What a small binder needs to hold a bacterial RNA phosphodiesterase

The target is RNA 2',3'-cyclic phosphodiesterase from Pseudomonadota; the sequence shown may be one domain of it.

Target sequence: MPDRAGLTADGAVGATTARLFLALWPDAALRGQLAAQGRRLQQALGGRLTRPETIHLTLVFIGNLARTRLPELMAGLAGIEAAAVRMELDHAECWRHNHVAFVAPRRTPASLQELVGKLEAALTAAAIPFDRRPYRAHVTLVRRADCEKANPAQGRVSDTPEWGVFRPLTWSAGQFVLVESVPTPIGVRYDVLGSYVLL

Starting binder, the first parent: MKKYGKYKVELLEFKKYPDFYFAEYKVEGKDFKANVIFIKKKGKKPFIFVSLPNGPILLSKKEYKELLEILKKAFKEKKKQ

The two are predicted to dock like this:
């Protein structure tokens, strides 16, 4: 499912390149909790659930990189010393511009900001392009959501009367992962190319 | 595959780049199977990136250090060839 200009449907670029991102990945227990929140969001907003095995928090989107540059990417990431990330996913929101419903921290933790900054600095030092749009930490749980059903006053699903009491989810992340997004006939498969232990 | 303590290790790829060595190993233990990328930059401690077949893995710091030490040994043996 390409959603941006500049990608081709023929796959010729995909055969010699890898579509990459850096992410935090939930363990089995947190994944189950996030999947349950996704079902609540879908009940409220409609749309399509994120498959539990693909639930994640993106740190940096790299996009297409020549496969011959993967060793340089990994060498650039080697030696990053960043603290483990602890965060509370304590609100839900629906973005009207892309119809994505998600959970997120109300305030991005300093450790998460520092990790993203170090990853971006490492990519820059290695001359590897990446998405430089402002970072917004979020965990996508529903796509094609009807955000008009979100709380009209604030746009936050977790603040609506129908939602009830939102229970925050704690995420303690001790590693980040390098992930390849591989197109399939019916969607996408995420292949974890490796994980990197945080301090 | 060659034994290093409780693990069996097979070198899949070994390349020298201008500023670092890159090696990929297949690593197997009793209930453990992983592909591991080993990076050694001049003058720096080596690093590993671990991939397990069942998706993202919460690798303990102890397990990370164990894998790192056995792959340091395998790397030194290959480098001498």
């Amino acid at each position: 499912m390409p959603d941006r200009a500049g990608l081709t449907a023929d796959g010729a670029v995909g055969a010699t390149t890898a579509r990459l991102f850096l992410a935090l990945w939930p363990d089995a227990a947190l994944r189950g909790q996030l999947a349950a929140q996704g079902r609540r969001l879908q009940q409220a907003l409609g749309g399509r659930l994120t498959r539990p095995e693909t639930i994640h928090l993106t740190l940096v989107f790299i996009g297409n990189l020549a496969r011959t540059r993967l060793p340089e990417l990994m060498a650039g990431l080697a030696g990053i010393e960043a603290a483990a990330v602890r965060m509370e996913l304590d609100h839900a929101e629906c973005w009207r511009h892309n119809h994505v419903a998600f959970v997120a921290p109300r305030r991005t933790p300093a450790s998460l900001q520092e990790l993203v900054g170090k990853l971006e600095a490492a990519l820059t030092a290695a001359a590897i392009p990446f998405d430089r749009r402002p970072y917004r930490a979020h965990v996508t749980l529903v796509r094609r959501a009807d955000c008009e059903k979100a709380n009209p006053a604030q746009g936050r699903v977790s603040d609506t009367p129908e939602w009830g009491v939102f229970r925050p989810l704690t995420w303690s992340a001790g590693q980040f992962v390098l992930v390849e997004s591989v197109p399939t006939p019916i969607g996408v498969r995420y292949d974890v190319l490796g994980s990197y232990v945080l301090l | 595959m060659k034994k290093y303590g409780k693990y069996k290790v097979e070198l899949l790829e070994f390349k020298k780049y201008p500023d670092f060595y890159f090696a990929e190993y297949k690593v197997e233990g009793k209930d453990f199977k992983a592909n591991v990328i080993f990076i050694k930059k001049k003058g720096k401690k080596p690093f590993i990136f671990v991939s397990l077949p069942n998706g993202p893995i919460l690798l303990s710091k102890k397990e990370y250090k164990e894998l790192l030490e056995i792959l340091k040994k395998a790397f030194k043996e290959k480098k001498k060839q």

Everything below, structures and binding outcomes alike, is computed from predicted models and how good their interfaces look; none of it has been measured.

Is the predicted binding of the binder to the target lower or higher after p.Phe47Leu, p.Ile48Phe and p.Leu58His? Lower, by a wide margin, so the parent is unchanged. In the parent, Phe47 on a binder strand packs against the target's Ala78, Gly79 and Tyr196, its neighbor Ile48 only grazes Ser195 and Tyr196, and Leu58 in a loop rests on Asp27 and Gln175. The variant has no reliable predicted placement, so its contacts can't show which mutation does the harm.

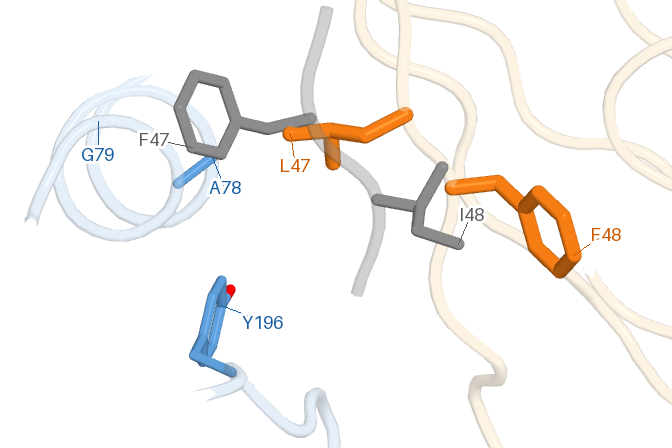
Binder mutations p.Phe47Leu and p.Ile48Phe near target residues Ala78, Gly79 and Tyr196, with the old side chains in gray, the new ones in orange and the target in blue. Throughout, dashed lines are the polar contacts of just the one model drawn; the text follows the consensus of the predictions, so the two can differ.

Is this binder improved by p.Phe47Ile and p.Pro56Phe? It appears not; predicted binding worsens, and the starting design remains the parent. Ile47 keeps only the Ala78 contact. In the loop, Pro56 touches the target's Trp25 and Val192, while Phe56 keeps Trp25 alone. Lys41's side-chain hydrogen bond to the backbone of Ala75 also disappears, as does Leu58's contact with Asp27. The thinner set of contacts probably contributes, but the two mutations can't be separated.

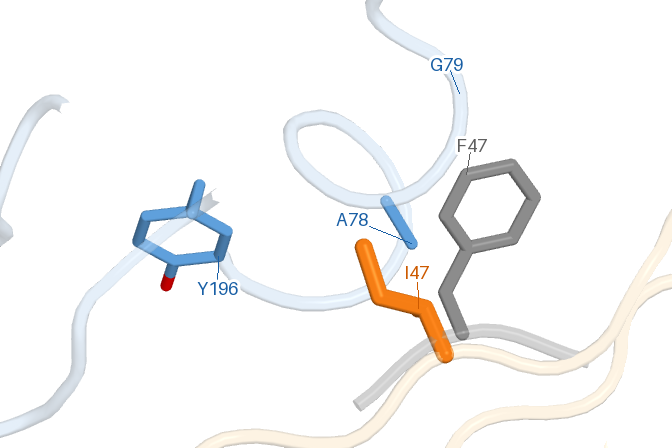
p.Phe47Ile on the binder, beside target residues Ala78, Gly79 and Tyr196.

Does the p.Phe47Tyr and p.Ser51Ile variant still hold onto the target as well as before? No, it is predicted to hold on much less well, and it is dropped. Ser51 sits on the same strand as Phe47, and in the parent its side chain hydrogen-bonds to the backbone of the target's Val192. Isoleucine has no polar group to replace that bond, which may be part of the problem. With no dependable pose for the variant, the role of Tyr47 stays open.

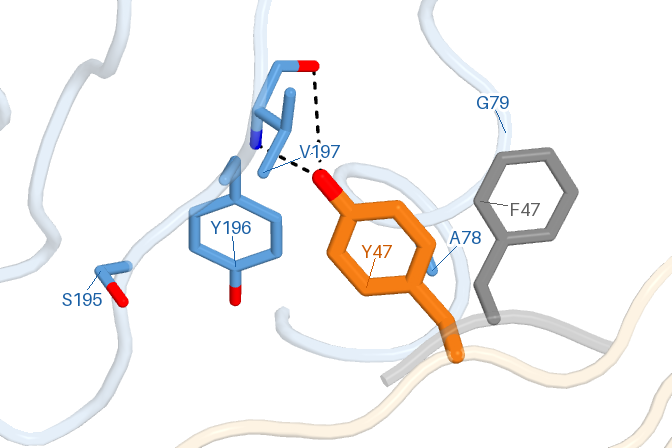
p.Phe47Tyr on the binder, with target residues Ala78, Gly79, Ser195, Tyr196 and Val197.

Is predicted binding lower or higher after p.Ile39Leu and p.Phe49Met? Much lower, so the parent stands. These residues lie on neighboring stretches of strand. Ile39 packs on the target's Ala75 and Ala78, whereas Leu39 moves to Met74. Phe49 covers Met74, Leu77, Ala78 and Tyr196; Met49 keeps Met74 and Tyr196, picks up Gly194 and loses the other two. The whole binder shifts, and Leu58 and Tyr64 lose their contacts with Asp27 and Val197. Methionine is not aromatic, so it may fill this greasy patch less well than phenylalanine, though Leu39 could share the blame.

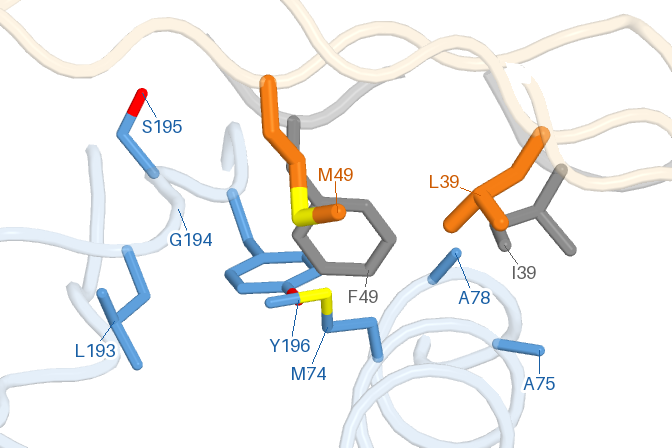
p.Ile39Leu and p.Phe49Met on the binder, facing target residues Met74, Ala75, Ala78, Leu193, Gly194, Ser195 and Tyr196.

Is this binder improved by p.Ile39Ala, p.Ser51Arg and p.Ile57Ala? It appears not; predicted binding drops sharply, and none of the mutations is kept. The parent's Ile39 packs on the target's Ala75 and Ala78, Ser51 bonds to Val192, and loop residue Ile57 uses its own backbone to hydrogen-bond with Gln175. Alanine offers much less greasy surface than isoleucine at position 39, a plausible weakness. Still, the model finds no trustworthy pose, and three changes arrive together.

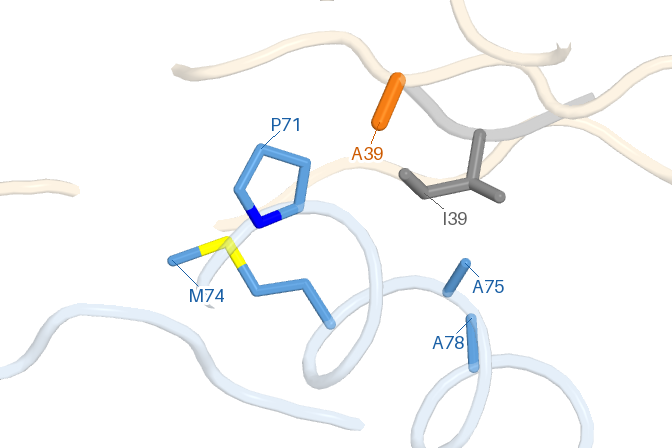
p.Ile39Ala on the binder, near target residues Pro71, Met74, Ala75 and Ala78.

Does the p.Tyr17Leu and p.Ile39Gly variant still hold onto the target as well as before? No, the prediction is far poorer, and the parent is retained. Tyr17, on a strand, lays its side chain against the target's Pro71, while Ile39 covers Ala75 and Ala78. Leucine gives up the aromatic ring and glycine has no side chain at all, so both greasy contacts are likely weakened. The variant's own placement is too uncertain to say which loss matters more.

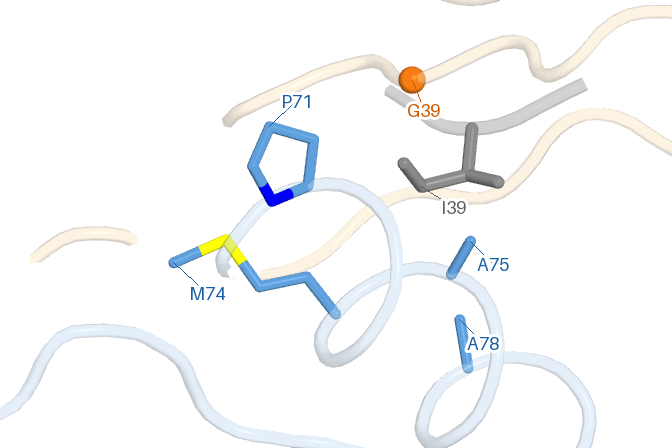
p.Ile39Gly on the binder, near target residues Pro71, Met74, Ala75 and Ala78.

Is predicted binding lower or higher after p.Ile57Val and p.Leu58Tyr? Lower, so the starting design is still the parent. This is a surprise from the contacts alone. Val57 keeps the backbone hydrogen bond to the target's Gln175, and Tyr58 gains side-chain hydrogen bonds to the backbones of Trp25 and Pro26 while packing on Pro26, Asp27 and Gln175. Ile39 also reaches Met74, and Phe49 reaches Ser195. The one listed loss is Phe20's contact with Glu72, which hardly accounts for the result.

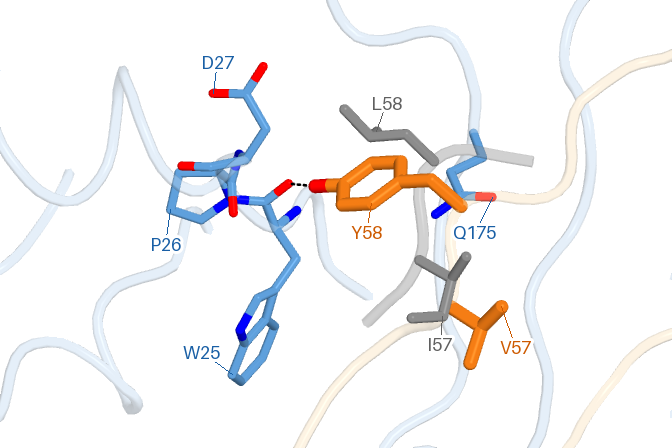
p.Ile57Val and p.Leu58Tyr on the binder, around target residues Trp25, Pro26, Asp27 and Gln175.

Is this binder improved by p.Pro56Glu, p.Leu58His and p.Tyr64Ser? It appears not; predicted binding is essentially the same, and the parent is kept. Glu56 no longer holds Trp25 and Val192, but Ile57 next door takes up both contacts. His58 keeps Asp27, loses its packing on Gln175 and gains side-chain hydrogen bonds to the backbones of Trp25, Pro26 and Asp27. On the helix, Ser64 still touches the target's Val197, as Tyr64 does. Gains and losses may simply balance.

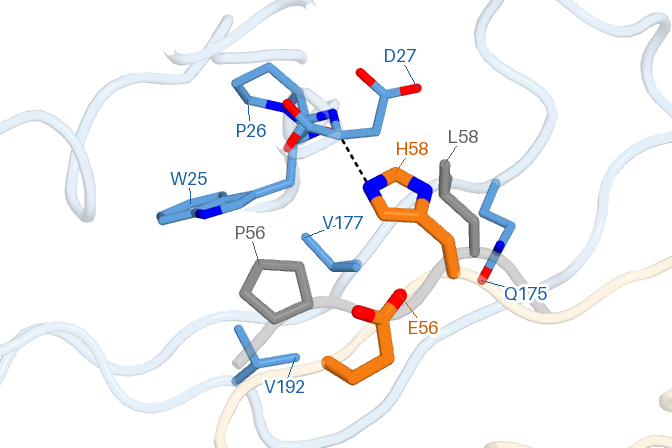
p.Pro56Glu and p.Leu58His on the binder, with target residues Trp25, Pro26, Asp27, Gln175, Val177 and Val192.

Does the p.Phe47His and p.Val50Ser variant still hold onto the target as well as before? No, it is predicted to do much worse, and it goes no further. Phe47 packs on the target's Ala78, Gly79 and Tyr196, and Val50 pairs backbone to backbone with Ser195 along the strand. Serine still has a backbone that could make that pairing, so the mutation does not remove it directly. Without a believable pose, the contacts leave the cause unexplained.

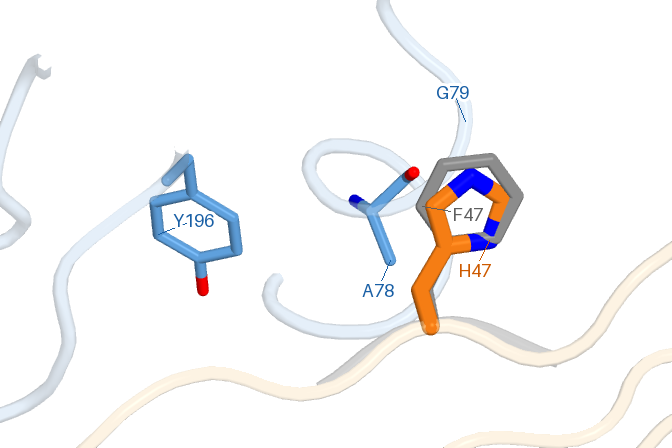
p.Phe47His on the binder, beside target residues Ala78, Gly79 and Tyr196.

Is predicted binding lower or higher after p.Phe22Leu and p.Leu59Tyr? Much lower, and the parent is unchanged. Phe22 sits on a strand and packs against the target's Pro71; Leu59, in the loop before the helix, only brushes Gln175 and Val197. Leucine is greasy but lacks the flat ring that suits a proline, a possible reason for the drop. Tyr59 may matter too, since the variant never settles into a clear pose.

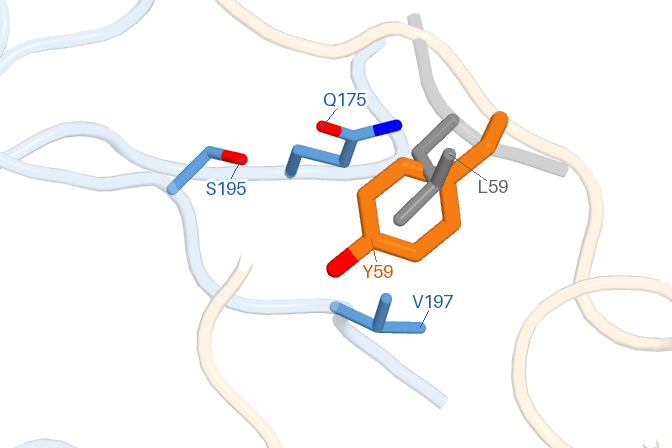
p.Leu59Tyr on the binder, near target residues Gln175, Ser195 and Val197.

Is this binder improved by p.Phe49Tyr, p.Gly55Asn and p.Leu59Asn? It appears not; predicted binding worsens, and the parent carries on. Tyr49 keeps Tyr196 and gains Gly194 but lets go of the target's Met74, Leu77 and Ala78. Neither Asn55 nor Asn59 makes a lasting contact. Ser51 gains Leu193, while Pro56 loses Trp25 and Leu58 loses Asp27. Tyrosine's added hydroxyl may fit poorly in such a greasy patch, although the loop mutations could also contribute.

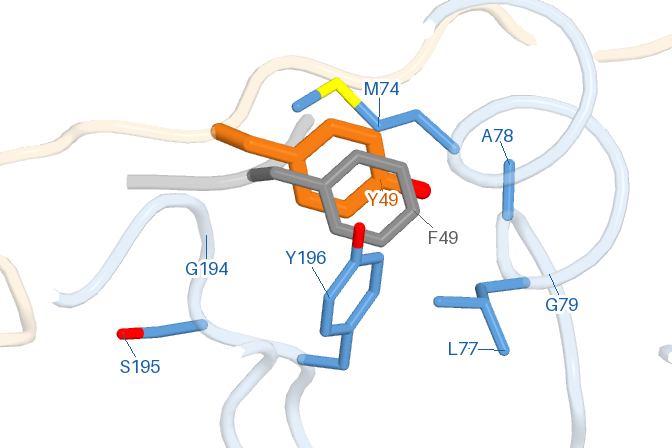
p.Phe49Tyr on the binder, facing target residues Met74, Leu77, Ala78, Gly79, Gly194, Ser195 and Tyr196.

Does the p.Ile57Glu and p.Lys76Glu variant still hold onto the target as well as before? Yes, and the prediction is even better, so this variant becomes the new parent. The contacts don't say why. Ile57's backbone hydrogen bond to the target's Gln175 is gone, and Glu57 has no stable contact in its place. Residue 76, on the helix, touches nothing on the target either before or after. Both mutations add negative charge, but neither can be credited alone.

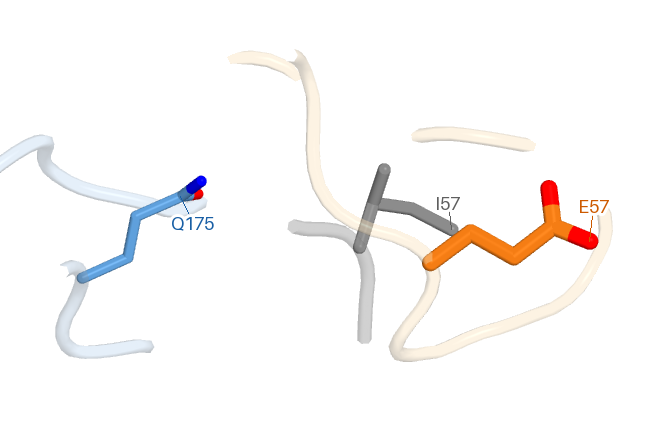
p.Ile57Glu on the binder, near target residue Gln175.

Is predicted binding lower or higher after p.Glu13Ile and p.Lys41Glu, tested on this new parent? Much lower, so both are discarded. Glu13, on a strand, lightly touches the target's Arg4. Lys41, in a loop, packs on Ala75 and hydrogen-bonds to its backbone through the side chain. Glutamate reverses the charge at position 41, which may well disturb that anchor. No firm pose emerges, and the change at position 13 may add to the damage.

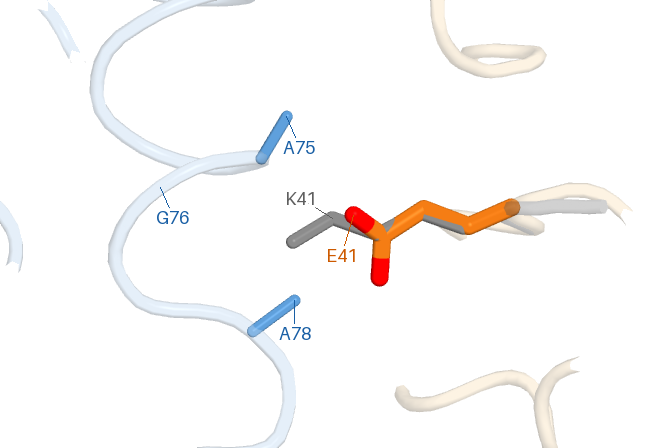
p.Lys41Glu, with the variant laid onto the earlier design's pose, near target residues Ala75, Gly76 and Ala78.

Is this binder improved by p.Leu11Ile and p.Phe22Val? It appears not; predicted binding falls heavily, and the parent with Glu57 and Glu76 remains. Leu11 is on a strand but has no lasting contact with the target, while Phe22 packs on Pro71. Valine is smaller than phenylalanine and has no ring to set against that proline, so it is a reasonable suspect. The lack of a credible pose keeps this an inference.

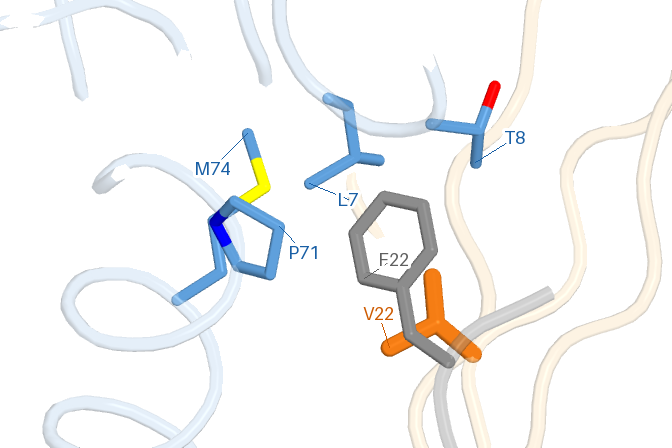
p.Phe22Val on the binder, near target residues Leu7, Thr8, Pro71 and Met74.

Does the p.Phe22Tyr, p.Ile37Val and p.Leu58Phe variant still hold onto the target as well as before? Yes, and it is predicted to do better, so it becomes the parent. Tyr22 stays on the target's Pro71, and Val37, on its strand, stays on Met74. The visible change is in the loop, where Leu58 touches only Gln175 in the previous parent and Phe58 adds Trp25. An aromatic side chain meeting a tryptophan is a plausible gain, though the mutations were not tested apart.

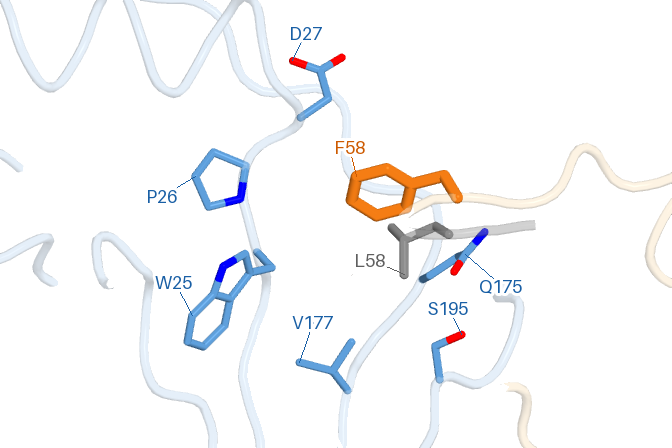
p.Leu58Phe on the binder, with target residues Trp25, Pro26, Asp27, Gln175, Val177 and Ser195.

Is predicted binding lower or higher after p.Phe47Gly and p.Pro53Leu? Higher, and this variant replaces the parent. Gly47 gives up Phe47's packing and only skims the target's Ala78 and Tyr196. Loop residue 53 has no lasting contact before or after. Lys41 loses its packing on Ala75, and Pro56 loses Trp25 and Val192. Meanwhile Glu57 now packs on Asp27 and Ala28, and its side chain hydrogen-bonds to the backbone of Ala28. That new polar anchor may offset the losses, but its link to either mutation is unproven.

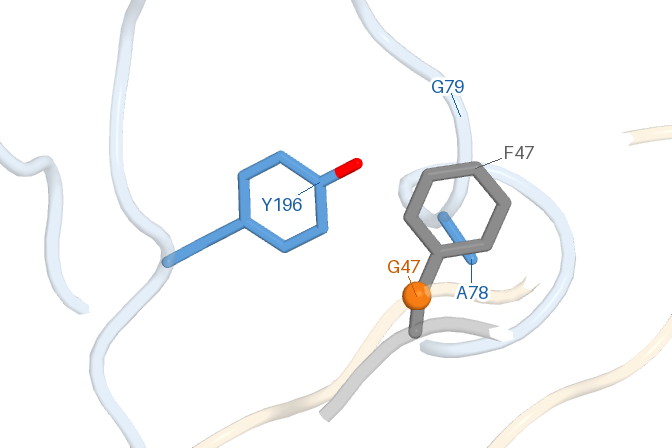
p.Phe47Gly on the binder, beside target residues Ala78, Gly79 and Tyr196.

This last variant is the best design overall, with predicted binding far better than the starting binder's.

Final binder: MKKYGKYKVELLEFKKYPDFYYAEYKVEGKDFKANVVFIKKKGKKPGIFVSLLNGPEFLSKKEYKELLEILKKAFEEKKKQ

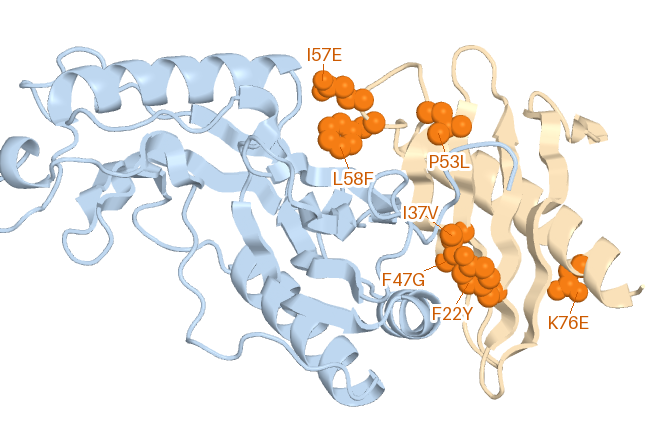
The whole final complex, with the target in pale blue, the binder in pale orange and the side chains that differ from the start as orange spheres.

What does this target want from a binder? The predictions favor a greasy face against the target's Pro71, Met74, Ala75, Leu77, Ala78 and Tyr196. An aromatic residue looks best at position 22, where Phe and Tyr both serve but Leu and Val appear only in failed variants. Tyr17 is worth keeping for the same proline, and Phe49 for the wider patch, since neither Met nor Tyr keeps its full reach. Ile39 is the safest choice at its position, while position 37 accepts Val. Position 47 need not be large: Gly sits in the best design, even though other replacements there came with losses.

Polar anchors matter too. Lys41 should keep its positive charge and its bond to Ala75. Val50 is best left alone, with its backbone paired to Ser195. Ser51 is also a cautious keep, as Ile and Arg both arrived in failing variants. In the loop, the predictions favor Glu57, which in the final model also forms a salt bridge with the target's Arg31, beside Phe58 reaching Trp25, Pro26, Asp27 and Gln175. Tyr58 did not help despite its added bonds, so more contacts do not guarantee a better prediction. On the helix, Tyr64 bonds to the backbone of Val197 in the final model, but Ser was tolerated there earlier. Most of these mutations were tested in company, so each lesson is a lead to test singly.